User: The target is a RelE/ParE family plasmid stabilization system protein from Pasteurellaceae: MANVILSKLATDNINEILANVYEFTGFISTPEKLLAEFEKTFRLIAFMPDAIGRLREDGEREAFCRNYRIIYRVVEETVYIKTVVHSRRLYPQPSFSP

The starting design is an 80-residue minibinder: ERVIRASRYKFGSPEDAARYVREFFPEAVPSARVEGGVVHVDIDADNISPDELDLLLAFLRGFPGVKFNIVIRRRRKKSQ

The two are predicted to dock like this:
Amino acid sequence: MANVILSKLATDNINEILANVYEFTGFISTPEKLLAEFEKTFRLIAFMPDAIGRLREDGEREAFCRNYRIIYRVVEETVYIKTVVHSRRLYPQPSFSP
Amino acid sequence: ERVIRASRYKFGSPEDAARYVREFFPEAVPSARVEGGVVHVDIDADNISPDELDLLLAFLRGFPGVKFNIVIRRRRKKSQ
Repeated sequence: MANVILSKLATDNINEILANVYEFTGFISTPEKLLAEFEKTFRLIAFMPDAIGRLREDGEREAFCRNYRIIYRVVEETVYIKTVVHSRRLYPQPSFSP
Repeated sequence: ERVIRASRYKFGSPEDAARYVREFFPEAVPSARVEGGVVHVDIDADNISPDELDLLLAFLRGFPGVKFNIVIRRRRKKSQ
């Protein structure tokens, strides 16, 4: 049995995202579908936390639902969803500094 | 604070993989079956976004030692 615990911050992030999507599009079906996609992604993360999300340099993991980045960590049998943020850029910068 | 109950993957038989793929991606994967030790996954191109496809492929990579044959199909009932 694996549990997914959404922090209050992550819950507030999702609610804000859904409200903004509804306000921007005007269609209630759009936020309903997005919520279902978030929940599916959380269940997939719990099922295979090392495969679905990739390890970040800070030791937490990230996975994506559409253009939304889900930051999480795994402690024993529990997945802790820390934040959900919009990812506006997915391309690396042309110039790199080590 | 919200809790979602889920399952953790524990075993990776090809039959288990086929079942889990259909369970998690029922609209995108209308058929997944084992033949010859290989899991044959049919993907409905009309029911999968690029983001969901990336997620599905990450999911398939999570089954250690299981080989997949993936066929992506588009329904032809829209032809005029």

How does it sit on the target?

Expert: The binder's first strand pairs with a target strand, with Arg2, Ile4 and Ala6 making backbone hydrogen bonds to target Leu6, Val4 and Ala2. The following loop, including binder Arg8 and Tyr9, bonds to the backbone of target Ala46 and Phe47. Binder Tyr20, Phe24, Phe25, Leu55, Phe59 and Phe63 cover a hydrophobic patch formed by target Leu44, Phe47, Met48 and Ile52. All structures and effects on binding here are computed judgments of the interface, not measurements.

User: Would A58G leave the binder holding the target any differently?

Expert: Yes, far more weakly, by prediction. Binder Ala58, in the second helix, only grazes target Ala51 and Ile52, yet the mutant has no reliable pose. Glycine's flexibility may destabilize the helix. The starting design remains the parent, meaning the best so far, on which each new mutant is built.

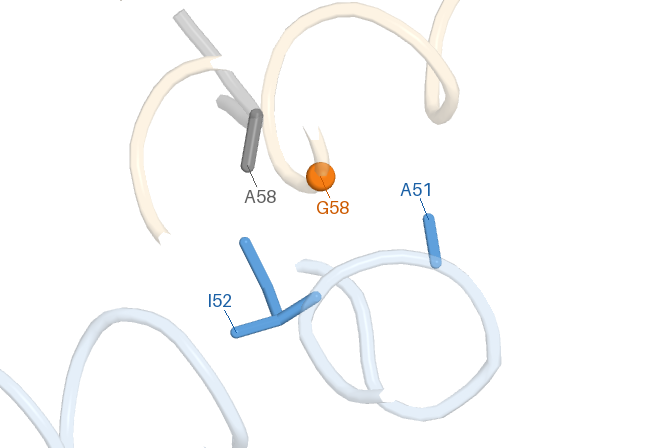
A58G beside target Ala51 and Ile52, with the old side chain gray, the new one orange and target residues blue. Throughout, dashed lines are the polar contacts of just the one model drawn; the discussion ignores those that don't recur across predictions.

User: Should I expect A6V+G62L to boost binding?

Expert: No, expect a steep decline. In the parent, Ala6 pairs with target Ala2, while Gly62 brushes target Met48 and Ala51. The mutant cannot be placed with confidence. Either larger side chain might crowd the interface.

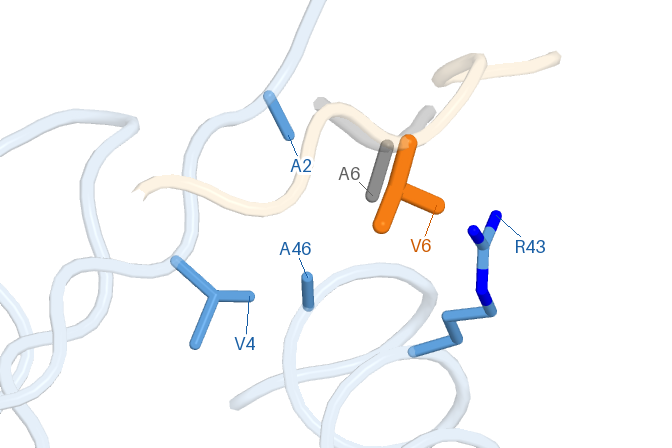
A6V near target Ala2, Val4, Arg43 and Ala46.

User: Claim: R8W+F59I binds better than the parent. Agree or disagree?

Expert: Disagree; it is predicted to bind far worse. Binder Arg8 bonds to the backbone of target Ala46 and rests on Pro49, while binder Phe59 spans the hydrophobic patch. No dependable pose survives, and the two swaps' effects cannot be separated here.

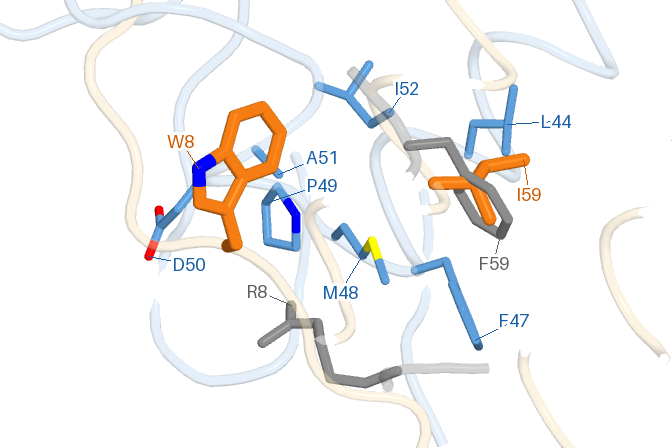
R8W+F59I laid onto the parent's pose, near target Leu44, Phe47, Met48, Pro49 and Ile52.

User: What verdict would you give R5K+D51A?

Expert: Favourable; predicted binding goes up, and this becomes the parent. Binder Lys5 keeps the backbone hydrogen bond to target Arg43, and binder Ala51 lies against target Arg66 as the aspartate does. These unchanged contacts explain neither the gain nor which swap supplies it.

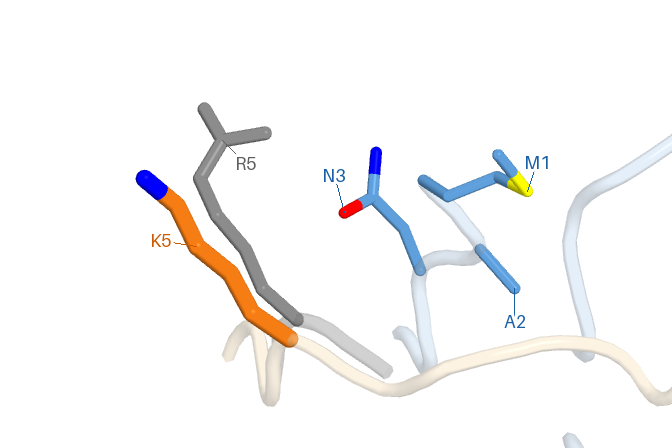
R5K beside target Met1, Ala2 and Asn3.

User: Would K10G make any difference to binding?

Expert: Yes, modelled binding is much weaker. Neither residue at binder position 10 touches the target steadily, but the loop's contacts change. Binder Arg8 loses target Ala46 and Pro49, and binder Tyr9 loses its backbone bond to target Phe47, which binder Phe11 now touches. Glycine probably loosens the loop.

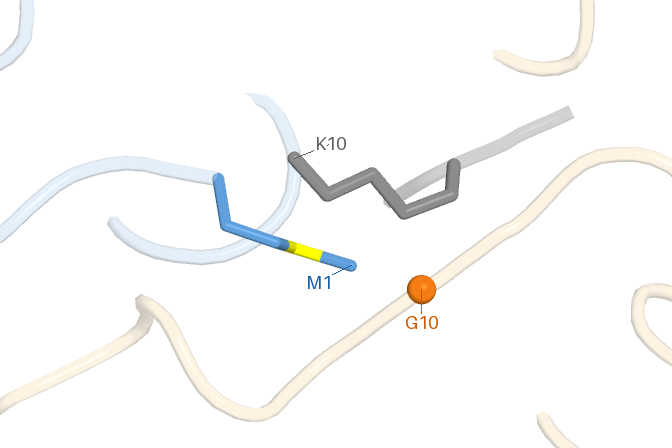
K10G near target Met1.

User: Is F59W likely to strengthen binding?

Expert: No, expect a large drop. Binder Phe59 fits against target Leu44, Phe47, Met48 and Ile52, whereas tryptophan yields no trustworthy pose. Its double ring may be too bulky for that space.

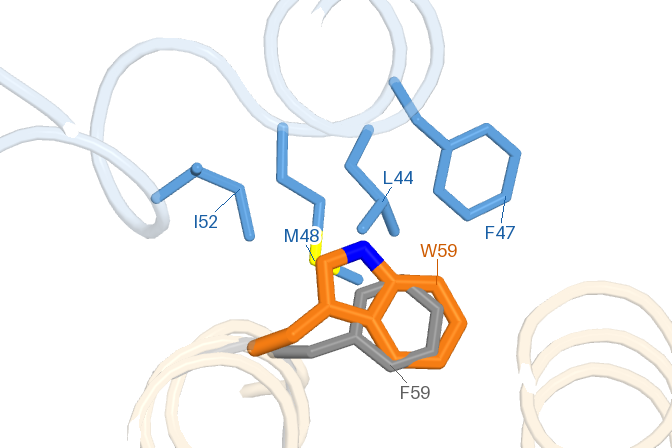
F59W laid onto the parent's pose, with target Leu44, Phe47, Met48 and Ile52.

User: Claim: Y20F improves on the parent. Agree or disagree?

Expert: Disagree; computed binding is far worse. Both rings, on the binder's first helix, lie against target Phe47. Only a hydroxyl is removed, and the contacts do not reveal why it matters.

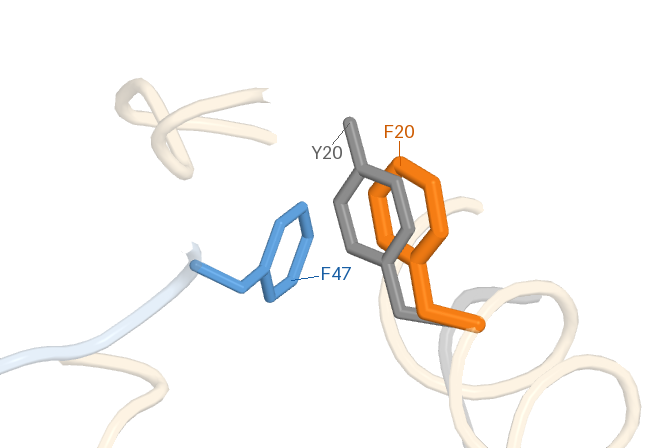
Y20F beside target Phe47.

User: What is your verdict on I4Y+R8K?

Expert: Unfavourable; predicted binding falls sharply. Binder Tyr4 preserves isoleucine's pairing with target Val4 and its packing against Leu6 and Phe42. The parent's Arg8 holds target Ala46 and Pro49 and now also forms a salt bridge with Glu77, but lysine keeps none of this. Binder Tyr9 also loses target Met48 and its bond to Phe47, though binder Phe11 reaches that ring. The loop looks responsible, but neither swap is isolated.

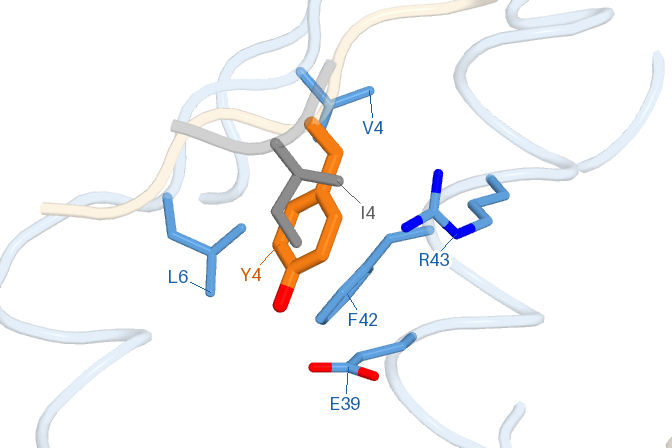
I4Y among target Val4, Leu6, Glu39, Phe42 and Arg43.

User: Would I4K bind any differently from the parent?

Expert: Yes, far more weakly in the prediction. Binder Lys4 loses isoleucine's contacts with target Val4, Leu6 and Phe42, and the pose shifts. Binder Arg2 and Ala6 lose their strand pairing too, while binder Phe11 meets target Phe47. A charge seems poorly suited to this nonpolar spot.

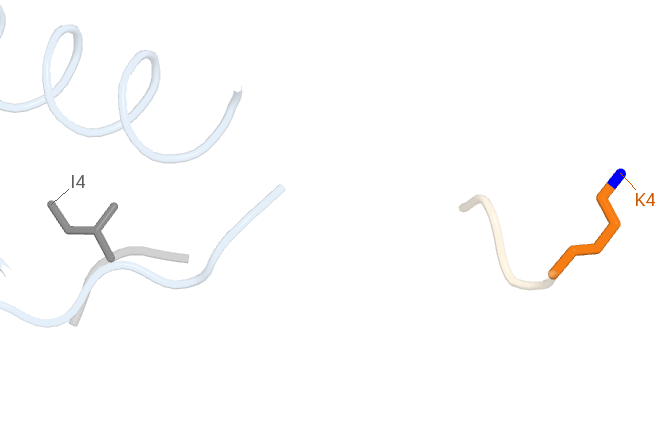
I4K, with the parent laid onto the new pose and no target residue near enough to draw.

User: Should I expect a boost from R8W alone?

Expert: No, expect a severe decline. Binder Arg8 engages target Ala46, Pro49 and Glu77, and with tryptophan no convincing pose emerges. A rigid, neutral ring presumably cannot replace arginine's reach and charge.

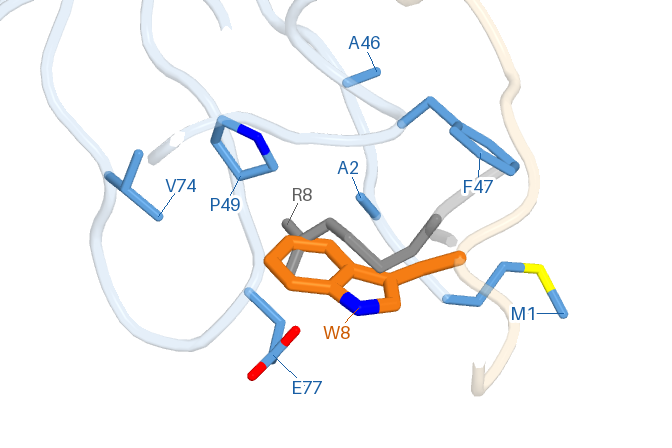
R8W near target Ala46, Phe47, Pro49 and Glu77.

User: Claim: R8M is a better binder than the parent. Agree or disagree?

Expert: Disagree; it is predicted to bind worse. Binder Met8 touches target Ala2 and Glu77, but gives up the salt bridge, the Ala46 bond and the Pro49 contact. Its flexible chain may fit more easily than tryptophan while still lacking arginine's polar grip.

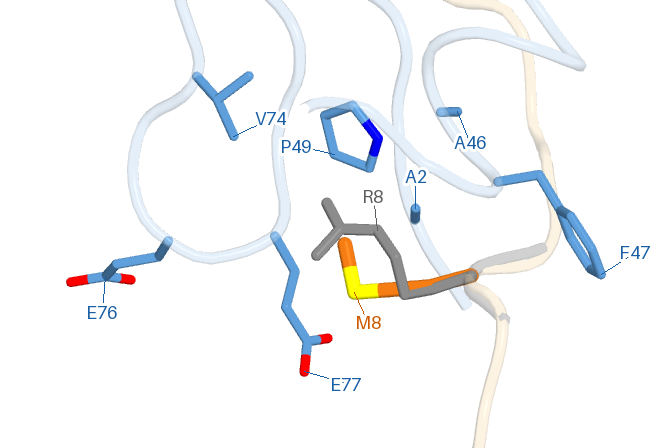
R8M near target Ala2, Ala46, Pro49 and Glu77.

User: How would you judge K5L+F59Q?

Expert: Unfavourable; modelled binding goes far down. Binder Lys5 bonds to target Arg43 through its backbone, and binder Phe59 covers the hydrophobic patch. The mutant has no reliable placement. Polar glutamine on that patch is a plausible cause, though the leucine may contribute.

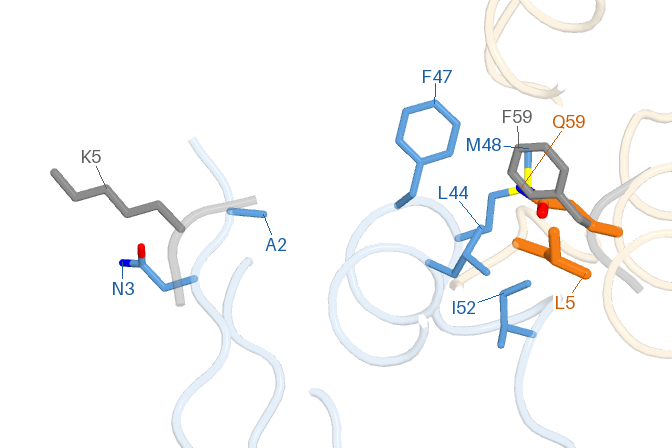
K5L+F59Q laid onto the parent's pose, near target Ala2, Asn3, Leu44, Phe47, Met48 and Ile52.

User: Would A6V by itself alter binding?

Expert: Yes, it is predicted to weaken it. Binder Ala6 pairs with the backbone of target Ala2, whereas valine makes no lasting contact. Its branched side chain may hold this end of the strand away.

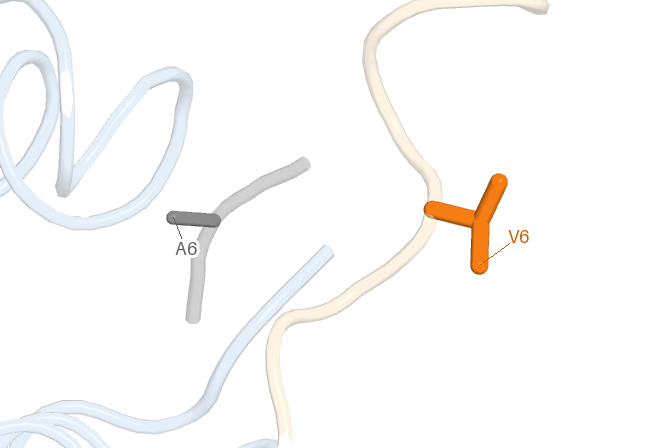
A6V, with the parent laid onto the new pose and no target residue within drawing range.

User: Should I expect L55N to boost binding?

Expert: Yes, a boost is predicted, and this mutant becomes the parent. Binder Leu55, in the second helix, by now only skims target Thr41, Leu44, Ile52 and Phe64. Asparagine sits against target Leu44 and hydrogen-bonds to the backbone of Phe64, so a specific polar contact seems to beat loose packing. Elsewhere, binder Ala6 settles against target Ala2 and binder Arg8 bonds to the backbone of target Glu76, while binder Ile4 loses target Phe42.

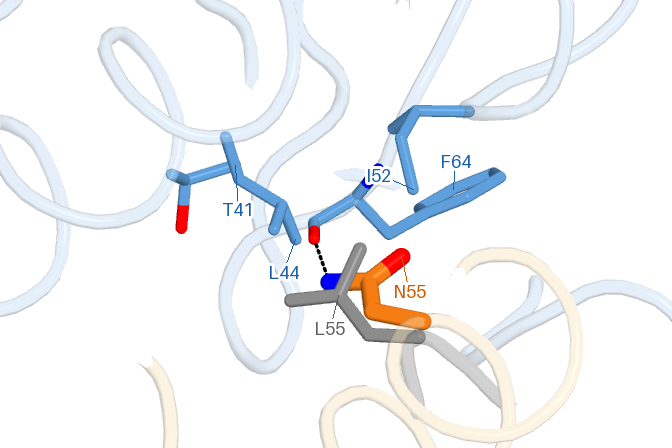
L55N among target Thr41, Leu44, Ile52 and Phe64.

User: Claim: F59L binds better than this new parent. Agree or disagree?

Expert: Agree; it is predicted to bind better and is carried forward. Binder Leu59 retains target Leu44, Phe47 and Met48 but releases Ile52, which binder Ala58 picks up. Binder Phe63 gains contact with target Phe47, while binder Ser7 loses its backbone bond there. The smaller leucine may let the helix settle closer. Shape could matter too, since isoleucine, which branches nearer the backbone, fares badly, although only seen alongside R8W.

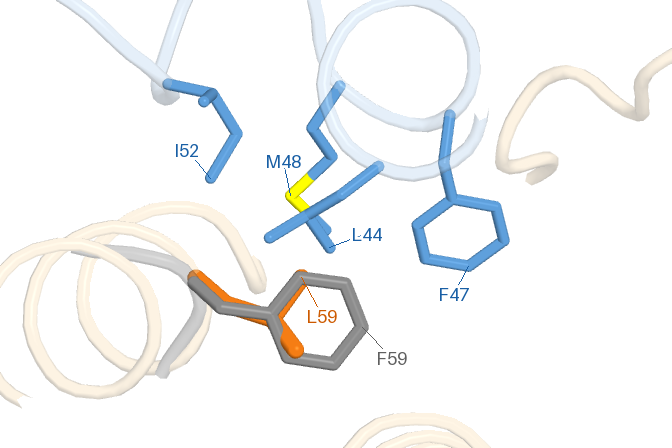
F59L beside target Leu44, Phe47, Met48 and Ile52.

User: What verdict does R8F get?

Expert: Unfavourable; computed binding drops greatly. Binder Arg8 holds target Ala46, Pro49 and Glu77, and phenylalanine leaves the pose uncertain. Its ring offers neither a hydrogen bond donor nor a charge, which probably explains the loss.

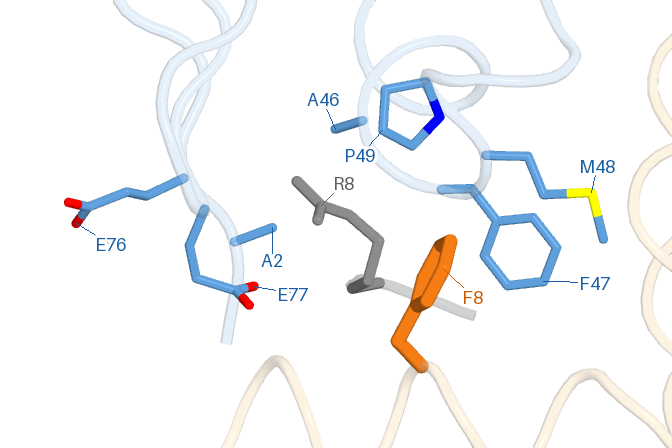
R8F laid onto the parent's pose, near target Ala46, Pro49, Glu76 and Glu77.

User: Would R2Y+R8V change how well it binds?

Expert: Yes, expect it to bind much more weakly. In the parent, Arg2 pairs with target Leu6 and forms a salt bridge with target Glu39, while binder Arg8 forms another with target Glu77. With both charges gone, no credible pose appears, and each swap's share is unknown.

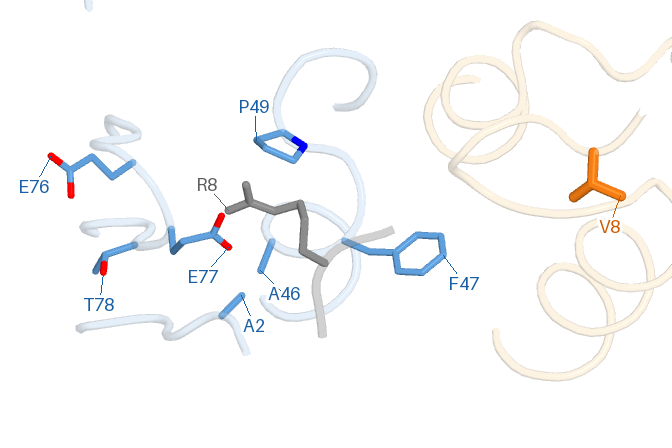
R8V laid onto the parent's pose, near target Ala46, Pro49 and Glu77.

User: Should I expect stronger binding from R2K+G62N?

Expert: No, expect a large decline. Binder Lys2 keeps the backbone bond to target Leu6 but loses the Glu39 salt bridge. Binder Asn62 presses on target Met48, which glycine only brushes. Binder Arg8 trades its bond to target Ala46 for contact with Met1, and binder Glu27 gains a salt bridge with target Lys33. Either the lost bridge or crowding at binder position 62 could be responsible.

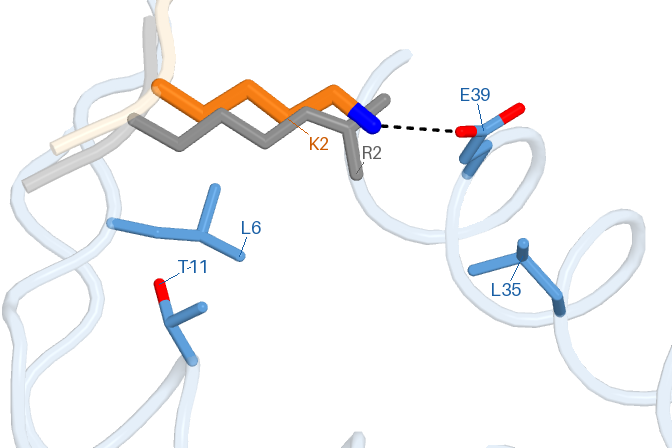
R2K near target Leu6, Thr11, Leu35 and Glu39.

User: Which design comes out best, and what does this target want?

Expert: The best carries R5K+D51A+L55N+F59L: ERVIKASRYKFGSPEDAARYVREFFPEAVPSARVEGGVVHVDIDADNISPAELDNLLALLRGFPGVKFNIVIRRRRKKSQ

It is predicted to bind far better than the start, with a confidently modelled interface.

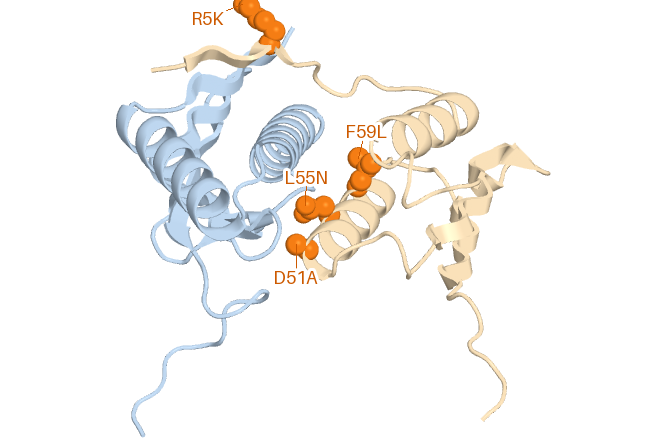
The final complex, with the target pale blue, the binder pale orange and side chains that differ from the start as orange spheres.

The predictions favor a binder strand paired with target Ala2, Val4 and Leu6, carrying small Ala6, nonpolar Ile4 and probably Arg2 for target Glu39. In the binder's loop, Arg8 beats every replacement tried, apparently because it both bonds to the backbone of target Ala46 and pairs with Glu77.

Over the target's hydrophobic patch, they favor the binder's aromatic Tyr9, Tyr20, Phe24 and Phe63 around a medium-sized Leu59, with Asn55 at the edge bonding to the backbone of target Phe64. Binder Lys5 and Ala51 are supported only as a pair.

They disfavor glycine at binder positions 10 and 58, lysine at 4, valine at 6, tryptophan at 59 and removal of the Tyr20 hydroxyl. Glutamine at binder position 59 and larger residues at 62 also look risky, though that evidence comes only from combined swaps.